Designing an antibody against a cold-shock protein

The chemical problem at this site was how to cover a sheet of exposed aromatic rings bordered by charged and polar loops. Burying rings is generally favorable, but any charge or hydrogen-bonding group buried along with them needs a partner in place of water. The target was a cold-shock protein, and the binder an antibody Fv.

Target sequence: MATGKVKWFNPDKGYGFITGDDGKDYFVHHSEIQVQGFRSLSEGQTVEFDPERGDKGPKAVRVRITA

Starting antibody: VH: QVQLVQSGAEVKKPGSSVKVSCKASGGTFSFYEISWVRQAPGQGLEWMGWILTGRGYTNYAQKFQGRVIITADESSNTAYMELNSLKSEDTAVYYCAKDRNNFRPDYPGRYDYYLDIWGQGTMVTVSS VL: DIVLTQTPLSLPVSLGDQASISCRSSQSLLNPYGITQLHWYLQKPGQSPKLLIYKVSNRYSGVPDRFSGSGSGTDFTLKISRVEAEDLGVYFCSQLSFGGITTFGAGTKLELK

Predicted starting complex, target first:
């Protein structure tokens, strides 16, 4: 489990990036956002997530908004 | 300078499948969003779907869900569109097009989504 | 899906005329970030579409300043101040909606009288 802040998220396309507290940028797809209703994030939100290093680079899974 | 070059024209029978290729040159293919758009003879433009090439995520128009498969091969810088269960109304020119935005975390135009580079088109004819 | 309605479907002109093409959407195109993803493309005979105007009013690189776009909400207009022979073809408006769904208008054919 890691923490970070939403760098940007495009609600029309359903993806964006989270800058982790480790300074890495993690790709986030809307399917990984754990909220009720519309799965979206806003720039600057604090999140918790599970970091993954997939074949395609760093990504955030099981993303939860914490502040 | 980014360029998109598509595979050649195809003639297909109803019930078969077609797979059109779209080879990119220039830029960094792994950050591209590639859309597929078709145009039946004498008709307008119809968006089919897109792929985030380096991440493999796809989004399809509802009309094509279940019949279209969009893929990408980073080793050859090539995107593919496969359309299954072909019908005569699938006769069209199929275009690939690159979105202006790259899905990099620091790209300054990250909300600028429009199709600025287009392939030359691939004619697919479906006839018995 | 958002429907884009273009008028007219055919626009006969003489060279040097001013031309005006309308695109009306079935719902507002203003997104939560205050951006309107309404774009205009020109397709000349036998060619792929080319981007002319992005985000309502911005001319793409290399597009002459005789082309201008305007509008907001549901009503959008493309104008050509003086039509040249190279401007003939079919003009499409397009939009990007939530979920990354793109739709196009049916097109407006700009042709000589």
């Amino acid at each position: 489990m890691a923490t970070g802040k939403v760098k940007w998220f495009n609600p029309d396309k359903g993806y964006g990036f989270i800058t982790g507290d480790d300074g890495k940028d993690y790709f986030v797809h809307h399917s990984e956002i754990q909220v009720q209703g519309f799965r979206s994030l806003s720039e600057g939100q604090t999140v918790e997530f599970d970091p993954e290093r997939g074949d395609k680079g760093p990504k955030a899974v099981r993303v939860r908004i914490t502040a | 300078q980014v360029q998109l070059v598509q595979s050649g024209a195809e003639v297909k029978k109803p019930g078969s499948s077609v797979k059109v290729s779209c080879k990119a040159s220039g830029g960094t293919f792994s950050f591209y969003e590639i859309s597929w758009v078709r145009q039946a003879p004498g008709q307008g433009l119809e968006w089919m779907g897109w792929i985030l090439t380096g991440r493999g995520y796809t989004n399809y128009a509802q009309k094509f869900q279940g019949r279209v498969i969009i893929t990408a091969d980073e080793s050859s810088n090539t995107a593919y569109m496969e359309l299954n269960s072909l019908k005569s109304e699938d006769t069209a020119v199929y275009y690939c097009a690159k979105d202006r935005n790259n899905f990099r975390p620091d790209y300054p135009g990250r909300y600028d989504y429009y199709l600025d580079i287009w392939g030359q088109g691939t004619m697919v004819t479906v006839s018995s | 899906d958002i429907v884009l309605t273009q008028t007219p479907l055919s626009l006969p002109v003489s060279l040097g005329d001013q031309a005006s093409i309308s695109c009306r959407s079935s719902q507002s195109l203003l997104n939560p970030y205050g951006i309107t993803q309404l774009h205009w493309y020109l397709q000349k005979p036998g060619q792929s579409p080319k981007l002319l105007i992005y985000k309502v009013s911005n001319r793409y690189s290399g597009v002459p300043d005789r082309f201008s776009g305007s509008g907001s909400g549901t009503d959008f207009t493309l104008k050509i101040s003086r039509v040249e022979a190279e401007d003939l073809g079919v003009y499409f408006c397009s939009q990007l909606s939530f979920g990354g769904i793109t739709t196009f208008g049916a097109g407006t054919k700009l042709e000589l009288k």

All structures and changes in binding described here came from computation, not experiment. Antibody residues carry H: or L: for the heavy or light chain and are numbered sequentially along each; target residues have no prefix. Each mutant was made from, and compared with, the best design so far, called the parent.

Mutant 1. H:Arg104Asp reversed the charge of a CDR-H3 residue that only grazed Trp8 and Phe17. The mutant was expected to be an equally good binder, and the parent stayed. The aspartate still brushed Trp8, and so peripheral a position probably cared little about charge.

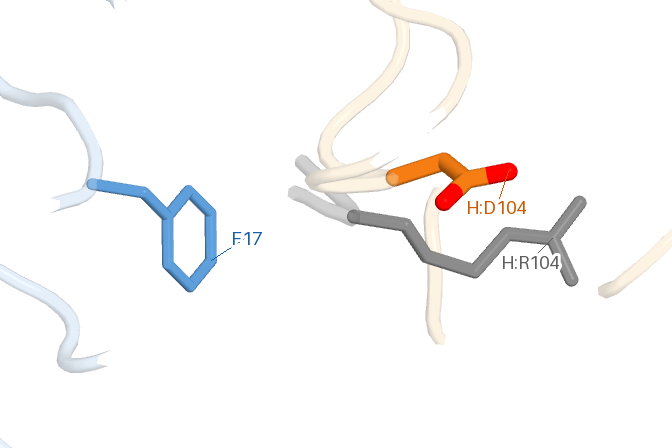
H:Arg104Asp near Phe17, with the old side chain in gray, the new one in orange and target residues in blue. In every panel, a dashed line is a polar contact in that particular model; the text counts only contacts that most of the models share.

Mutant 2. H:Phe103Leu/H:Arg110Val changed CDR-H3, where the phenylalanine lay against Tyr15 and the arginine rested on Trp8 while pairing with Glu43. A much weaker binder was expected. No reliable complex emerged, so contacts could not explain the drop or assign it to either swap.

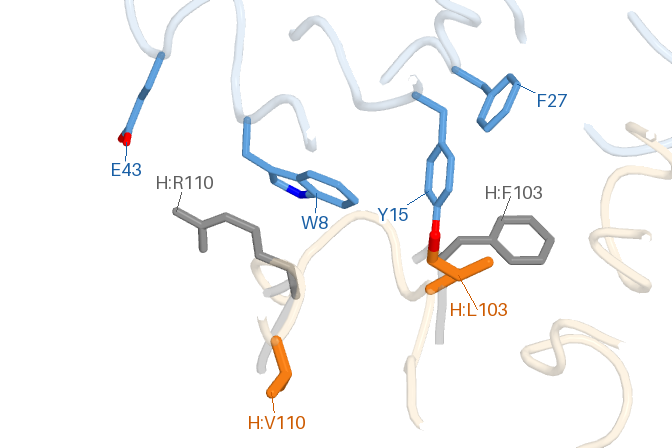
H:Phe103Leu/H:Arg110Val with Trp8, Tyr15, Phe27 and Glu43.

Mutant 3. H:Leu52Val/H:Pro105Lys replaced a CDR-H2 leucine touching Tyr15 and Phe27, and a CDR-H3 proline that met Phe17 and Asp25 and hydrogen-bonded through its backbone to Trp8. This was expected to be a weaker binder. Its placement was uncertain, but valine may have fallen short of the rings, or lysine may have loosened the loop.

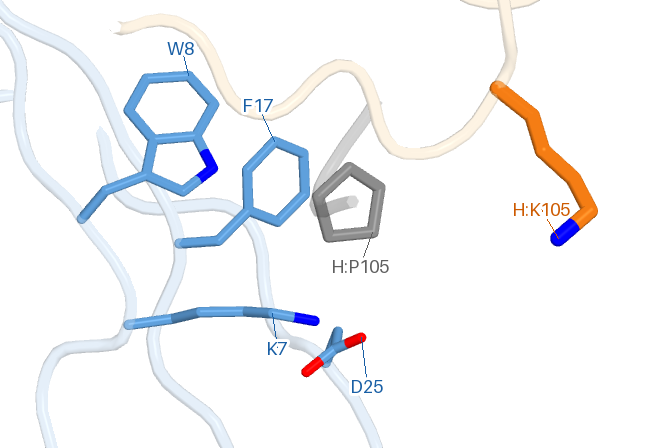
H:Pro105Lys, laid onto the parent's pose, with Lys7, Trp8, Phe17 and Asp25.

Mutant 4. H:Glu33Trp/H:Tyr113Phe altered two neighbors of Lys13. The CDR-H1 glutamate formed a salt bridge with it and a hydrogen bond with Tyr15, while the CDR-H3 tyrosine hydrogen-bonded to Asn10 and Tyr15. The pair was expected to make a weaker binder. There was no dependable model, though stripping polar partners from this cluster was a plausible cause.

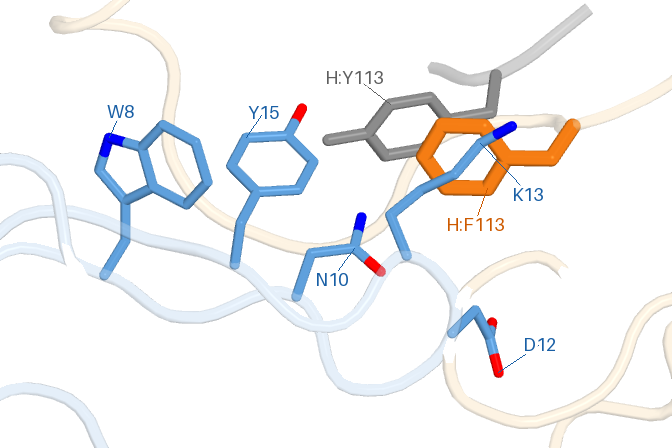
H:Tyr113Phe with Trp8, Asn10, Asp12, Lys13 and Tyr15.

Mutant 5. H:Leu52Arg/H:Tyr111Phe changed the leucine on Tyr15 and Phe27, along with a CDR-H3 tyrosine that touched Asn10 and hydrogen-bonded to the Phe9 backbone. The expectation was a far weaker binder. The pose was unresolved; a charge among the rings, the missing hydroxyl, or both could have been responsible.

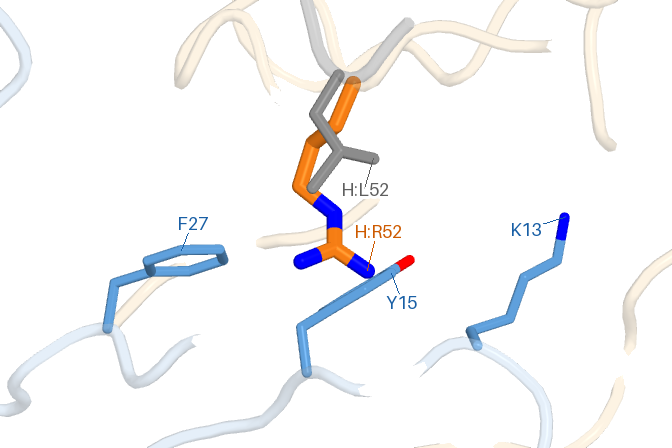
H:Leu52Arg, superimposed on the parent's pose, with Lys13, Tyr15 and Phe27.

Mutant 6. H:Arg55Leu/H:Arg110Ser removed the arginine at Trp8 and Glu43, and another in CDR-H2 that lay against Phe27 and Lys56 and hydrogen-bonded to the Gly57 and Pro58 backbone. The mutant was expected to be a comparable binder and was not kept. Leucine held on to Phe27, while serine made no lasting contact. New interactions, including H:Pro108 on Trp8, may have offset the losses.

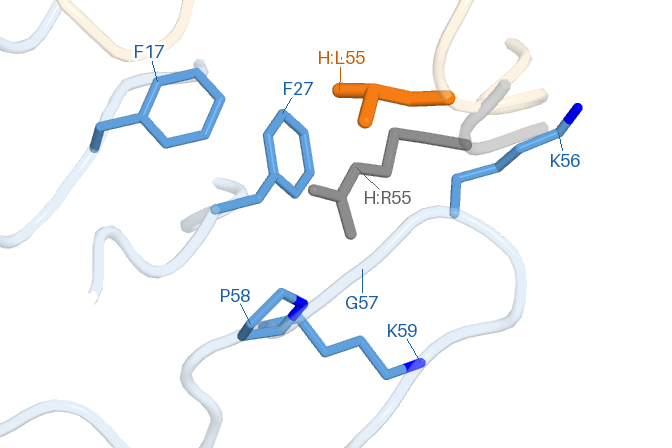
H:Arg55Leu with Phe17, Phe27 and Lys56 to Lys59.

Mutant 7. H:Arg110Leu changed the partner of Trp8 and Glu43 by itself. Neither a stronger nor a weaker binder was expected, so the parent remained. Leucine lost touch with the target and H:Pro108 again met Trp8, suggesting that the arginine's salt bridge added little net benefit.

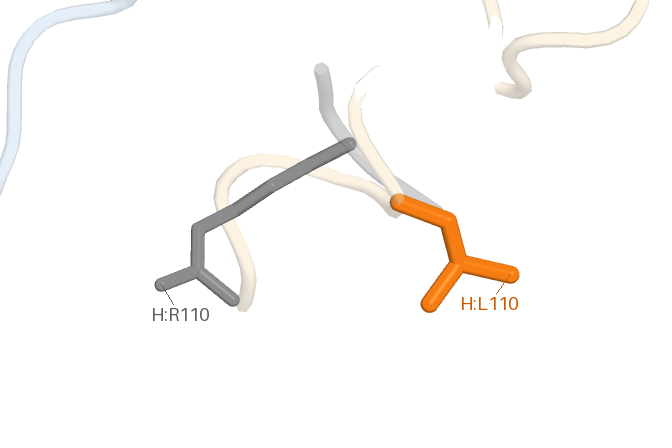
H:Arg110Leu, with the parent laid onto the new pose and no target residue close enough to draw.

Mutant 8. H:Arg110Pro/H:Tyr111Trp replaced that same arginine and the adjacent tyrosine at Phe9 and Asn10. The result was expected to be a weaker binder, and it could not be placed reliably. Since the arginine had been dispensable, proline's backbone restriction or the bulkier ring seemed likelier causes than the lost charge.

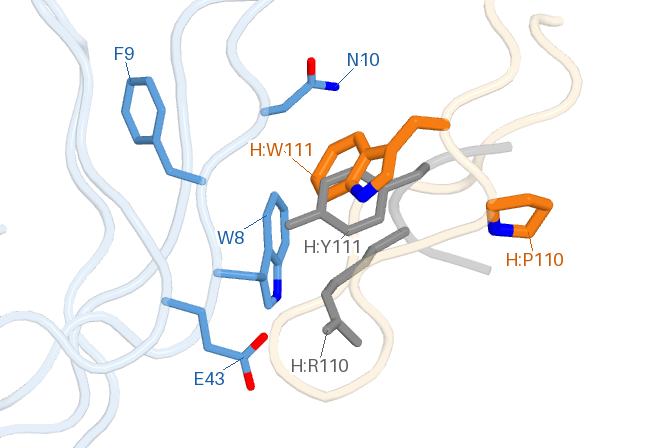
H:Arg110Pro/H:Tyr111Trp with Trp8, Phe9, Asn10 and Glu43.

Mutant 9. H:Tyr113Asn shortened the residue that touched Lys13 and hydrogen-bonded to Asn10 and Tyr15. It was expected to be a stronger binder and became the parent. Asparagine gave up the Tyr15 bond but kept the Asn10 bond and the Lys13 contact. A compact amide probably fitted this polar loop more comfortably than a ring.

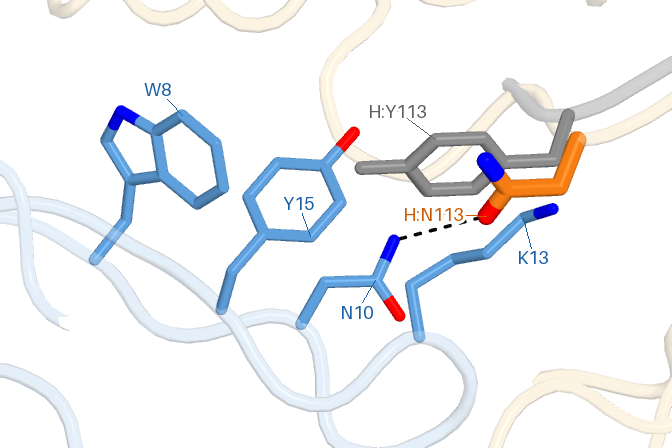
H:Tyr113Asn with Trp8, Asn10, Lys13 and Tyr15.

Mutant 10. H:Tyr111Ser trimmed the tyrosine that reached Asn10 and the Phe9 backbone. A weaker binder was expected. Serine made no persistent contact, and H:Phe103 and H:Pro105 lost their hold on the target's aromatics. The tyrosine may therefore have braced CDR-H3 as a whole.

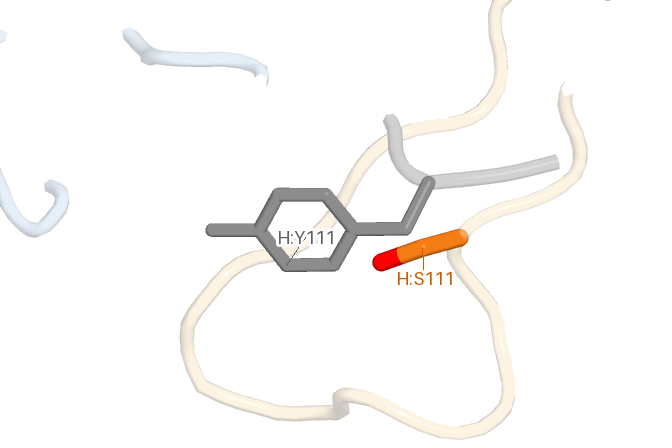
H:Tyr111Ser, with the parent laid onto the new pose and no target residue within drawing range.

Mutant 11. H:Arg104Asp/L:Pro32Val combined the charge reversal at the edge of Trp8 and Phe17 with a swap of the CDR-L1 proline touching Pro11. Expected to be a stronger binder, this mutant took over as parent. Both positions kept their contacts, while H:Tyr111 reached Pro11 and L:Phe98 reached His30. The earlier neutrality of H:Arg104Asp pointed toward the valine, perhaps through a relaxed loop, but that swap was never tried alone.

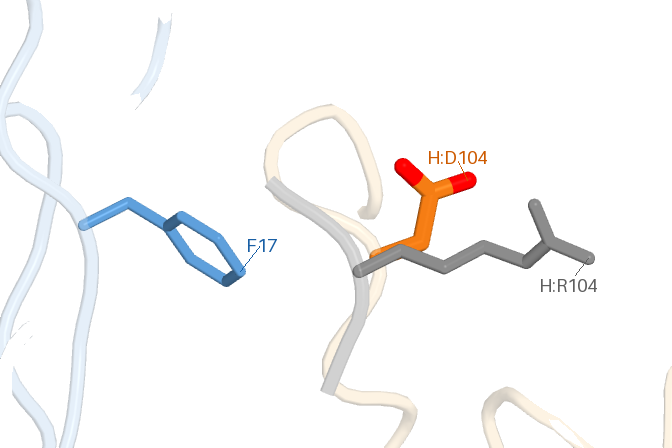
H:Arg104Asp beside Phe17.

Mutant 12. H:Tyr57Phe/H:Phe103Ile altered a CDR-H2 ring on Phe27 and His29, and the ring on Tyr15. An equivalent binder was expected, and the parent was retained. Both replacements preserved these contacts, suggesting that nonpolar surface mattered more here than the hydroxyl at H:57 or aromaticity at H:103.

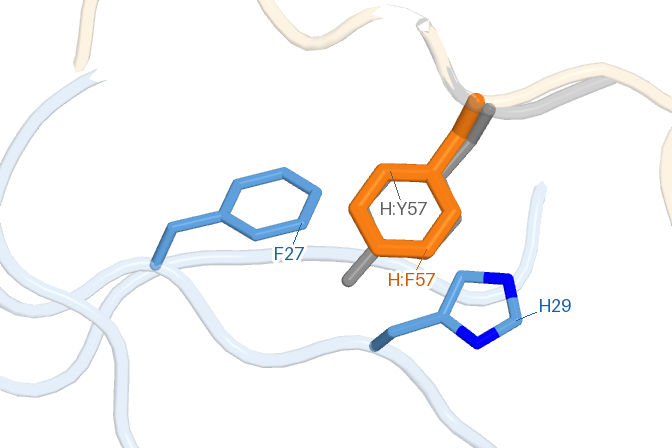
H:Tyr57Phe with Phe27 and His29.

Mutant 13. L:Ser97Pro/L:Phe98Tyr changed CDR-L3, where the serine skimmed Asp12 and the phenylalanine lay against His30 and Phe38. This mutant was expected to be a weaker binder. Proline still skimmed Asp12, and tyrosine kept Phe38 but lost His30. The added hydroxyl may have fitted poorly, or proline may have strained the loop.

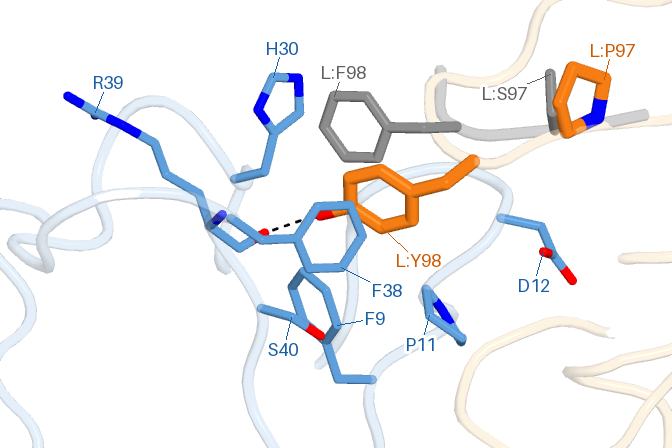
L:Ser97Pro/L:Phe98Tyr with Pro11, Asp12, His30, Phe38 and neighboring target residues.

Mutant 14. H:Arg55Pro/L:Tyr33Leu replaced the arginine at Phe27, Lys56 and Pro58, and a CDR-L1 tyrosine that covered Pro11 and hydrogen-bonded to the Phe9 and Leu41 backbone. It was expected to be about as good a binder and was not adopted. Proline retained Phe27 and leucine retained Pro11, so the lost hydrogen bonds were apparently expendable.

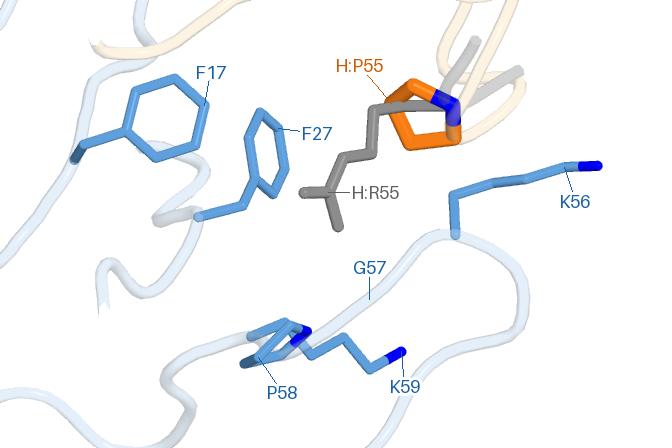
H:Arg55Pro with Phe17, Phe27 and Lys56 to Lys59.

Mutant 15. L:Asn31Tyr/L:Leu96Lys changed a CDR-L1 asparagine hydrogen-bonded to Asp12 and a CDR-L3 leucine against Asp12 and Lys13. A much weaker binder was expected. No trustworthy pose was obtained, but tyrosine could have crowded Asp12, and lysine would have brought a like charge close to Lys13.

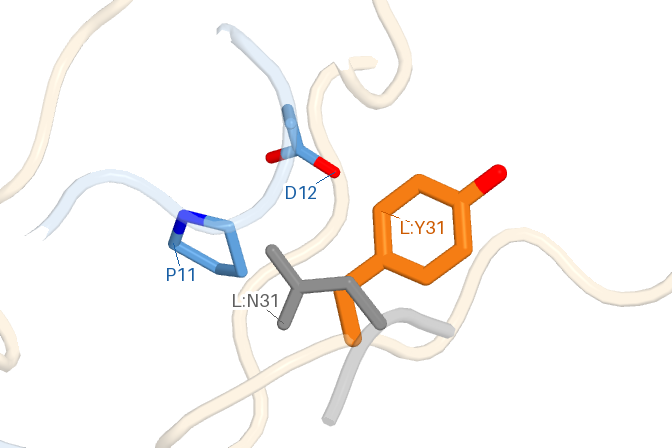
L:Asn31Tyr, laid onto the parent's pose, with Pro11 and Asp12.

Mutant 16. H:Arg55Leu/H:Tyr57Phe/H:Tyr107Ile/H:Gly109Pro changed two CDR-H2 residues on Phe27, which also reached Lys56 and His29 respectively, and two CDR-H3 residues without stable contacts. The combination was expected to be a stronger binder and became the parent. Leucine and phenylalanine stayed on Phe27, isoleucine brushed Trp8, and the new proline settled against Trp8 and Asn10. H:Pro108 also met Trp8, which H:Arg110 left. Both CDR-H2 swaps had appeared in neutral mutants, so a stiffer CDR-H3 covering Trp8 was a reasonable, unproven explanation.

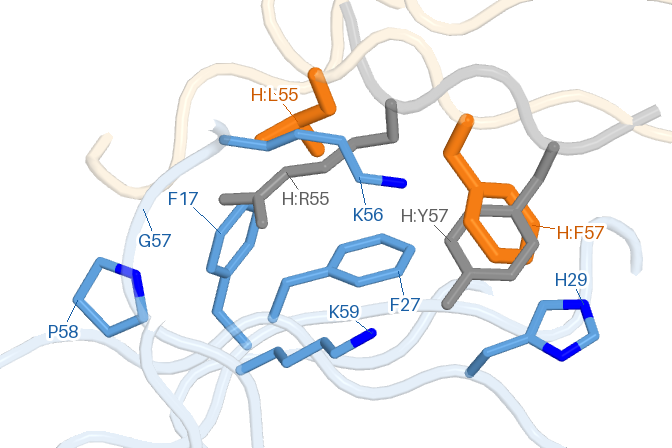
H:Arg55Leu/H:Tyr57Phe with Phe17, Phe27, His29 and Lys56 to Lys59.

Mutant 17. H:Pro108Lys/H:Arg110Ser replaced a proline on Trp8 and an arginine that no longer held the target. This was expected to be a stronger binder and was carried forward. Lysine formed a salt bridge with Glu43, serine grazed Asn10, and H:Pro105 gained a backbone hydrogen bond to Lys7. Moving the positive charge along the loop may have positioned it better, although the swaps were not separated on this parent.

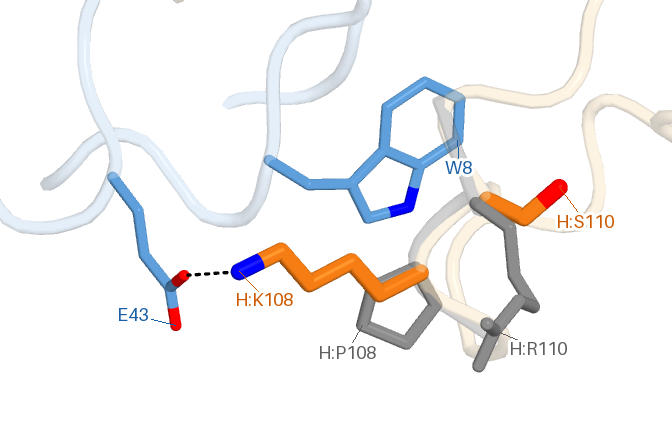
H:Pro108Lys/H:Arg110Ser with Trp8 and Glu43.

Mutant 17 was the best design overall, and was expected to be a far stronger binder than the starting antibody. It carried H:Arg55Leu/H:Tyr57Phe/H:Arg104Asp/H:Tyr107Ile/H:Pro108Lys/H:Gly109Pro/H:Arg110Ser/H:Tyr113Asn/L:Pro32Val.

Final antibody: VH: QVQLVQSGAEVKKPGSSVKVSCKASGGTFSFYEISWVRQAPGQGLEWMGWILTGLGFTNYAQKFQGRVIITADESSNTAYMELNSLKSEDTAVYYCAKDRNNFDPDIKPSYDNYLDIWGQGTMVTVSS VL: DIVLTQTPLSLPVSLGDQASISCRSSQSLLNVYGITQLHWYLQKPGQSPKLLIYKVSNRYSGVPDRFSGSGSGTDFTLKISRVEAEDLGVYFCSQLSFGGITTFGAGTKLELK

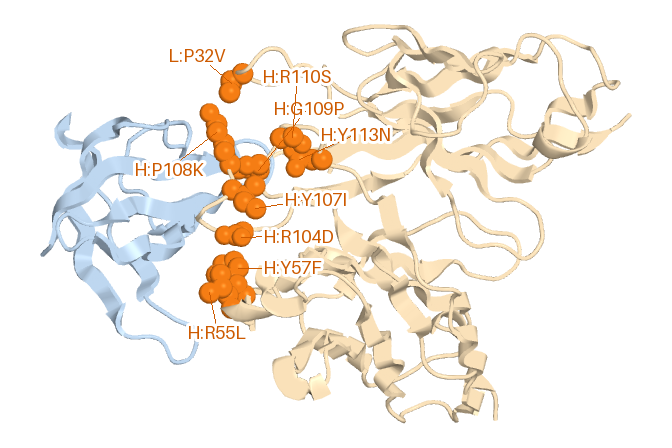
The final complex, with the target in pale blue, the antibody in pale orange and the changed side chains as orange spheres.

The predictions favored nonpolar cover for the target's rings: leucines at H:52 and H:55 and phenylalanine at H:57 around Phe27, a hydrophobic H:103 on Tyr15, and prolines at H:105 and H:109 on Phe17 and Trp8. Tyrosine was preferred at H:111, and L:Phe98 covered His30 and Phe38. The polar loop was best served by compact partners, with H:Asn113 at Asn10, L:Asn31 and the L:Gly99 and L:Gly100 backbone at Asp12, and H:Glu33 and H:Asp99 at Lys13. At the rim, H:Lys108 paired with Glu43, whereas the arginines at H:55, H:104 and H:110 were replaceable.

The clearest thing to avoid was shrinking H:Tyr111 to serine. With less certainty, because the swaps came in pairs, the predictions also disfavored positive charges at H:52, H:105 or L:96, bulky rings in place of H:Glu33 or L:Asn31, and disturbing L:Ser97 and L:Phe98.